# Minibinder mutations against a phage tail assembly chaperone

The target was phage tail assembly chaperone G from Staphylococcaceae.

Target sequence: MSKSITLTNQNGEQKRYHRNNIKGRQAKKGVRLSLRISALSQSTRPEDIEKVEDYLDQAEEFIVKDLYGNQFTMDEFLDGIDGNNYLEFLMLQLTGSDEDAGKGL

Starting binder: SAIYIVKRIIELAKEQGSNPDIFAAVLEALPAIIESLREEGKKNGTEDEVQDEIDEIVDLFDDYLDEQ

Here is the predicted structure of the unmutated complex.
């Protein structure tokens, strides 16, 4: 869920981390990053590929440092998430209020 | 055009001050607007022009966020 994250470590163990609150500044930045990534992620223009990579890097840093306060390292984050659902997972964390389709939460 | 519509919505939001209903409506509608624009661009062979339009829409909203 958007107020927590579960990462799988090198031993296959799952650890859950919490963020206590989301401030207006964090909500704005999360929305801004999610919109930029959405706007560029399916673009076919070569210059946009580099832009989306930059925004993805910014989103990763925002999640690790700003949202979760370095409770885990960037490596633990990147190695602990499911690569098949990377973008969906990232976007859920950025908005802080994502609702799964069909669940309504 | 979609740019004009988004500009009018942002202007209305600014005139209403902190009306959260207009802001939420735009946030919920933007992904659908972007997807609709991409579909139109594919049909018409205008993907580059449509991407410029999408970028401008996001820039307008980004500027609105900075003003709040």

All structures and outcomes here were computed, not measured, with each effect judged by comparing predicted interfaces.

## The surface around target R45 and V31

Trial 1 introduced Q51M and D52Y into the binder's helix 3. Q51 had hydrogen-bonded to the backbone of target A39 and rested against S43 and R45, while D52 formed a salt bridge with R45. The pair scored below the starting design, which remained the baseline. No reliable pose emerged, perhaps because methionine could not replace the hydrogen bond, nor tyrosine the charge.

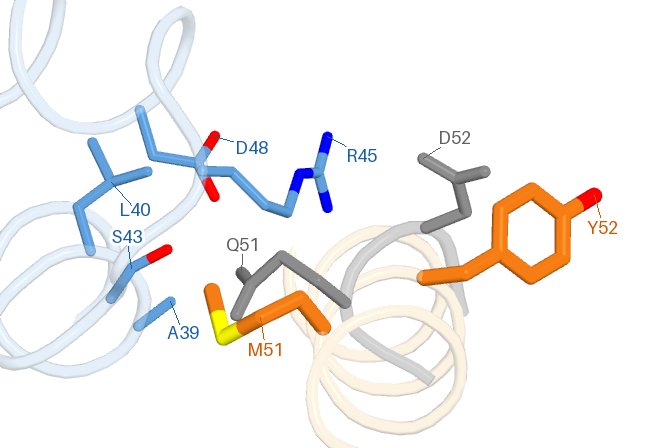
Q51M and D52Y near target A39, S43 and R45, with old side chains gray, new ones orange and target residues blue. The close-ups each come from a single predicted structure, whose polar contacts are dashed; only those that persist from model to model count as bonds in the text.

Trial 2 combined I22V, L27Y and V58A. In helix 2, I22 had no steady contact and L27 touched target V31; in helix 3, V58 touched target L35 and R36. The modelled interaction got stronger, and this became the baseline. Y27 kept V31 and hydrogen-bonded to S34, while A58 retained only R36. Binder F61 and L65 also reached target V31 and K28, respectively. Tyrosine's hydroxyl plausibly helped, though no mutation was isolated.

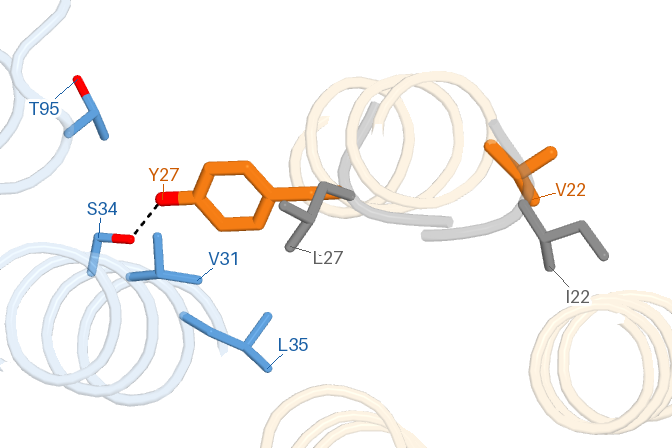
L27Y and I22V, with target V31, S34, L35 and T95.

Trial 3 made Y27H and D48E, changing that tyrosine and a helix 3 aspartate lying against target R45. The calculation disfavored the pair. H27 touched target V31 and T95 but lacked the S34 hydrogen bond, possibly because histidine is shorter. E48 bonded to R45 through a backbone hydrogen bond, and binder L65 lost its packing with target K28.

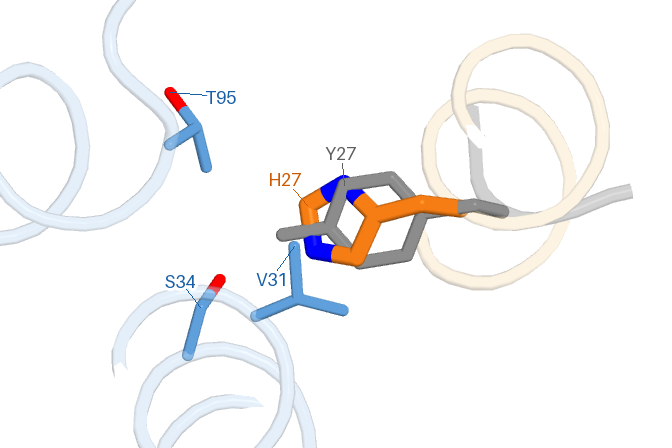
Y27H beside target V31, S34 and T95.

Trial 4 tested D55N alone. Binder D55 formed a salt bridge with target R45 but also sat near the target's negatively charged D48. The prediction was essentially unchanged, so the baseline stayed. N55 only grazed its neighbors, suggesting that lost attraction and relieved repulsion roughly cancelled.

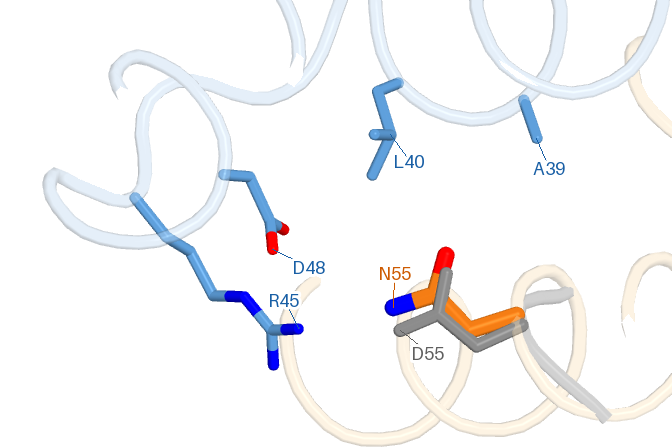
D55N among target A39, L40, R45 and D48.

Trial 5 brought together A13G, Y27A and D48E. A13, in helix 1, had no steady contact; Y27 engaged target V31 and S34, and binder D48 touched R45. A large predicted loss followed, with no dependable pose. Since a pose had survived D48E earlier, removal of the ring or a helix-loosening glycine seemed likelier causes.

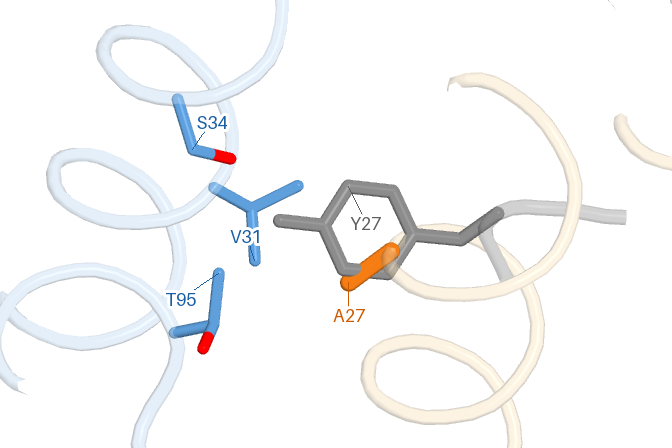
Y27A with target V31, S34 and T95.

## Helix 3 and the target's arginines

Trial 6 comprised E35D, D55F and D66S. Binder E35 had no regular partner, whereas D55 and D66 formed salt bridges with target R45 and R32, respectively. This variant scored far below the baseline and could not be placed confidently. Given the D55N result, losing that charge alone was an unlikely explanation; phenylalanine's bulk or the missing R32 bridge may have mattered.

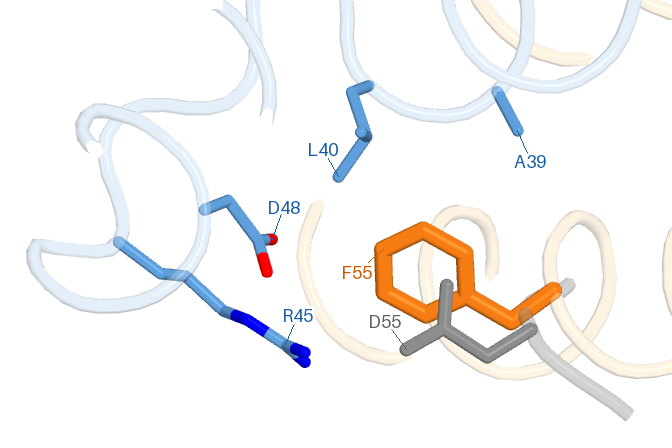
D55F near target A39, L40, R45 and D48.

In trial 7, the mutations were E35F, D48E and D62W. E35 made no steady contact, binder D48 touched target R45, and D62 bridged both R32 and R36. The result was expected to be a much weaker binder, and its pose was uncertain. Putting a bulky neutral ring between those arginines was a plausible, unisolated cause.

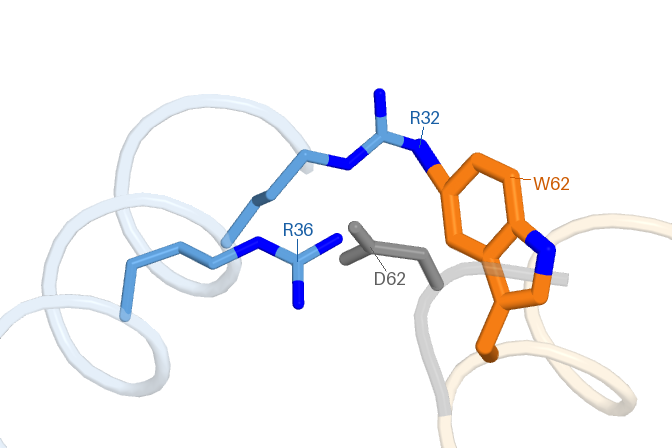
D62W by target R32 and R36.

Trial 8 paired A58G with F61D. A58 had touched target R36, and F61 had covered V31 and L35. The modelled interaction got much weaker, leaving no trustworthy pose. Aspartate would bring charge onto a hydrophobic patch, and glycine could have destabilized the helix.

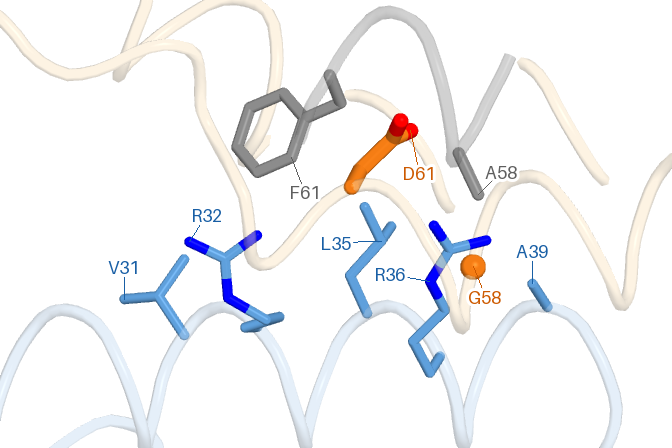
F61D and A58G laid onto the earlier pose, with target V31, R32, L35 and R36.

Trial 9 made only I54M, where the isoleucine sat against target A39. The calculation strongly disfavored it and found no convincing pose. Both side chains are hydrophobic, so shape probably mattered: a compact, branched residue may fit this spot better than a long, flexible one.

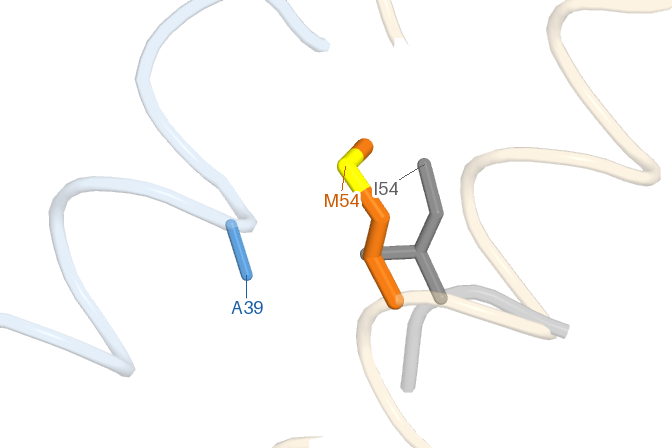
I54M opposite target A39.

Trial 10 introduced D21S and A29R at helix 2 positions without steady target contacts. It produced a predicted gain and became the baseline. Neither new residue made steady contact either, but binder F23 now touched target K28, and Y27 nestled against S34. The effect was presumably indirect, and these contacts did not reveal its cause.

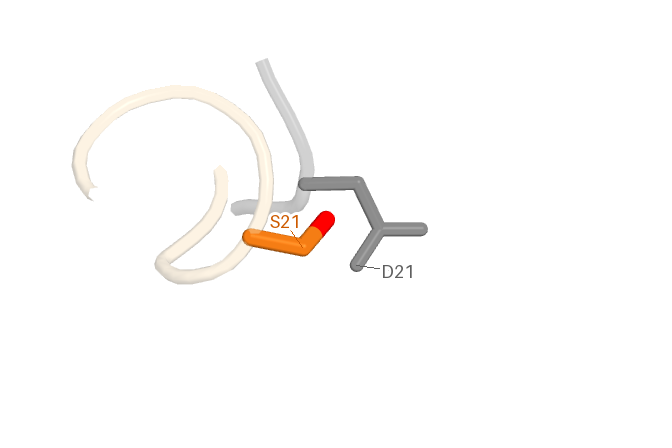
D21S, with the old binder laid onto the new pose and no target residue close enough to draw.

Trial 11 applied D52N and D66E to the aspartates that bridged target R45 and R32, respectively. The pair fell far below the baseline, without a reliable pose. Although both look conservative, one removed a charge and the other lengthened a side chain, and either could have disrupted the pairing.

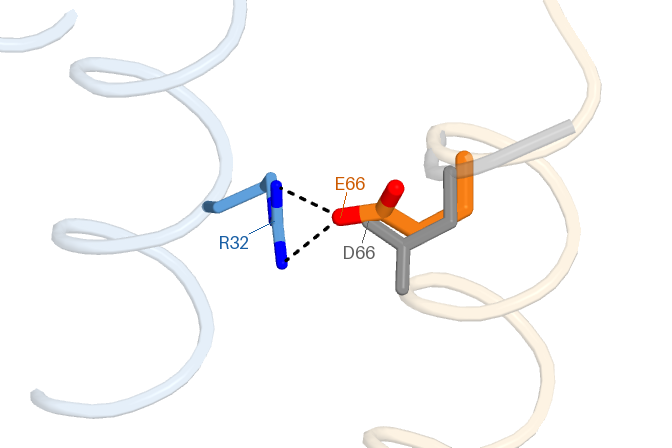
D66E next to target R32.

Trial 12 combined E11Q, I54M and D59E. E11, in helix 1, had no steady contact, I54 met target A39, and D59 formed a salt bridge with R36. The predicted loss was large, and the pose unresolved. I54M had done as much alone, so little could be inferred about the other mutations.

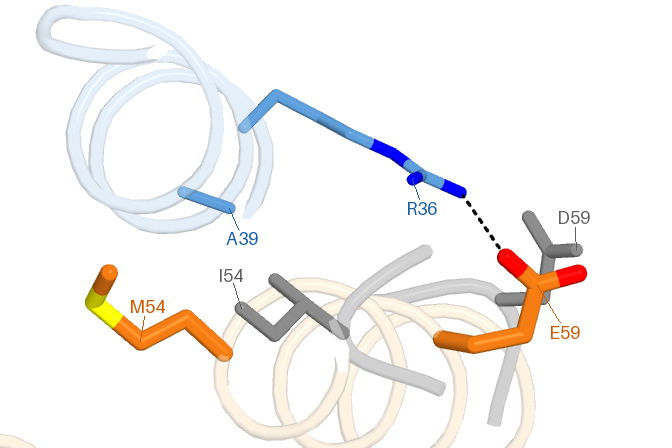
I54M and D59E with target R36 and A39.

## The surface around target L35 and S38

Trial 13 tested P31L, at a helix 2 proline with no lasting target contact. The calculation favored it, making it the baseline. L31 only brushed target L35 and S38, but binder K42 gained a hydrogen bond to Q42, and binder D48 traded packing against R45 for a backbone hydrogen bond. Removing the proline may have let the helix settle more regularly against the target.

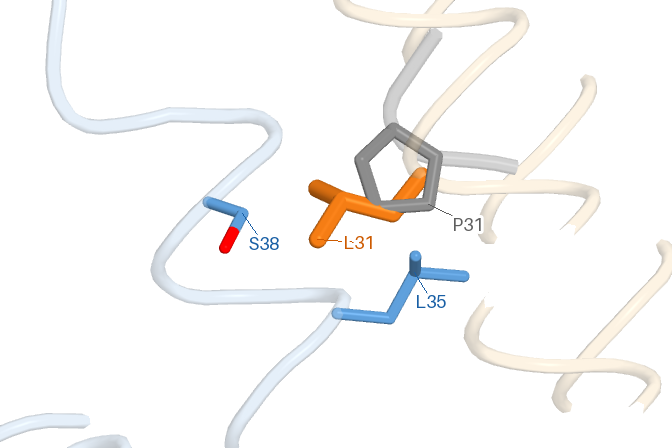
P31L near target L35 and S38.

Trial 14 made I57V, at a helix 3 position without steady contact. It scored level with the baseline, which was kept. V57 likewise had no regular partner, probably explaining the indifference, while binder D48 reverted to resting against target R45.

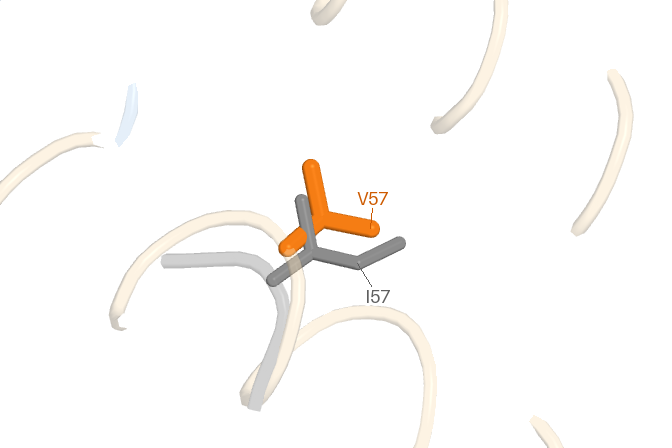
I57V, with no target residue close enough to draw.

Trial 15 grouped Y27V, Q51E and A58W. Y27 by now touched target V31, S34, L35 and T95, still hydrogen-bonding to S34. Q51 bonded to the A39 backbone, and A58 touched R36. The modelled interaction weakened sharply. V27 kept only V31 and L35. E51 gained a salt bridge to R45 but lost the backbone bond and approached target D48. W58 spread across L35, R36, A39 and L40, yet binder I34 lost L35, and binder R38 and K42 lost hydrogen bonds to S38 and Q42. Tryptophan may have wedged helix 2 aside, although the other mutations gave up contacts too.

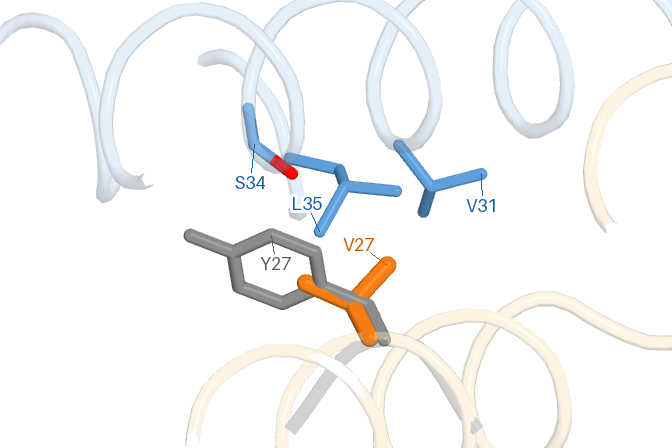
Y27V with target V31, S34 and L35, the old binder laid onto the new pose.

Trial 16 made F61K, L65E and D66I. F61 covered target V31 and L35; L65 touched K28 and R32, with a backbone hydrogen bond to K28; D66 bridged R32. The design was expected to bind far more weakly, and no clear pose emerged. Charges replaced hydrophobic contacts while a salt bridge disappeared, all plausible costs.

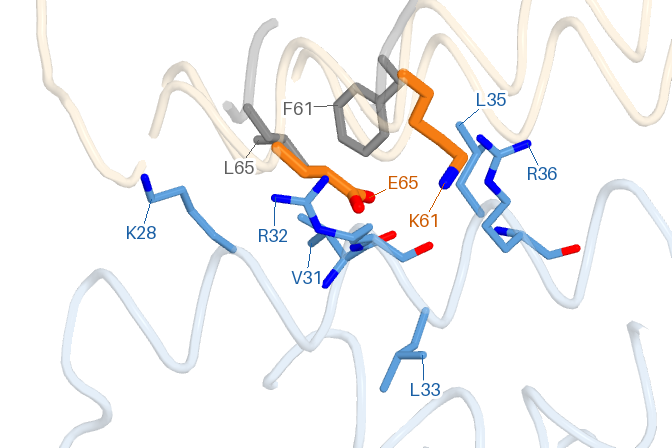
L65E and F61K laid onto the earlier pose, with target K28, V31, R32 and L35.

Trial 17 combined L30I, R38Q and F61M. L30 touched target L35, and F61 touched V31 and L35. Binder R38 hydrogen-bonded to the S38 and A39 backbone and leaned on Q42. The calculation showed no real preference, and the baseline stood. I30 and M61 both kept L35, while Q38 held S38 and Q42 but lost A39. Preserved hydrophobicity, plus new contacts from binder F23 to target A27 and binder I34 to A39, may have offset the losses.

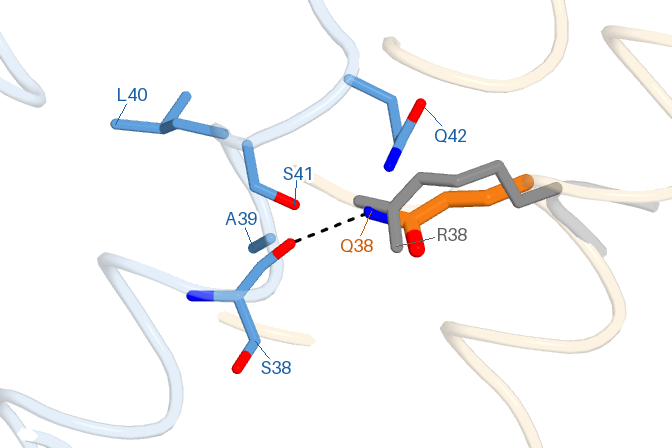
R38Q alongside target S38, A39 and Q42.

Trial 18 used L30I, R38H and L65K, with L30 starting against target L35, R38 along S38, A39 and Q42, and L65 against K28 and R32. It scored far below the baseline and lacked a credible pose. L30I had been tolerated in the previous combination, so likelier causes were histidine's limited reach or a lysine facing positive target residues.

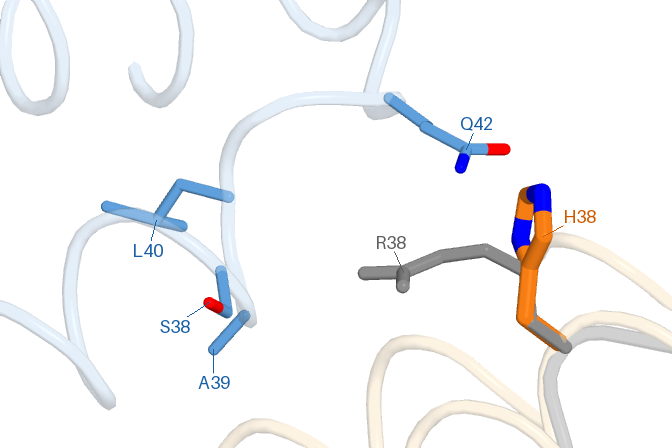
R38H laid onto the earlier pose, with target S38, A39 and Q42.

## The interface as a whole

The best design came from trial 13 and carried D21S, I22V, L27Y, A29R, P31L and V58A. It scored far above the start, with a confidently predicted interface.

Final binder: SAIYIVKRIIELAKEQGSNPSVFAAVYERLLAIIESLREEGKKNGTEDEVQDEIDEIADLFDDYLDEQ

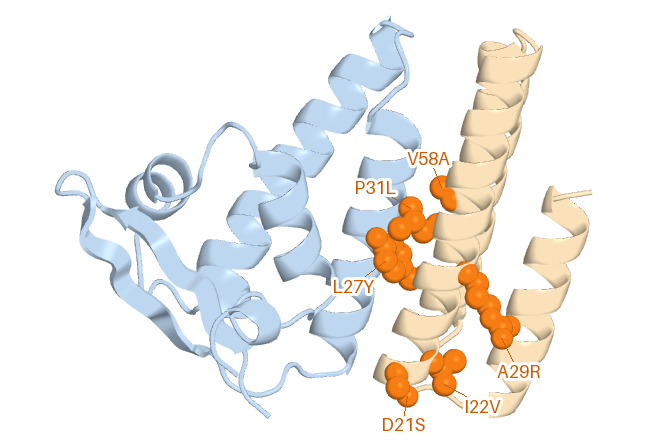
The final complex, with the target pale blue, the binder pale orange and side chains that differ from the start as orange spheres.

The predictions favored hydrophobic cover for target V31 and L35, supplied by binder Y27, L30, I34 and F61, with tyrosine also hydrogen-bonding to S34. They favored isoleucine over methionine at 54, and the best design kept a small residue at 58 and leucine at 65. Helix 2 fared better with leucine than proline at 31.

Around that patch, binder D52, D59, D62 and D66 met the target's R45, R36 and R32, while D55 could give up its charge. Binder R38 and Q51 supplied hydrogen bonds to the target backbone around A39. Mostly on the evidence of combined mutations, the predictions argued against charges at 61 or 65, smaller residues at 27, bulky rings at 55, 58 or 62, and assuming that a similar side chain would preserve a salt bridge.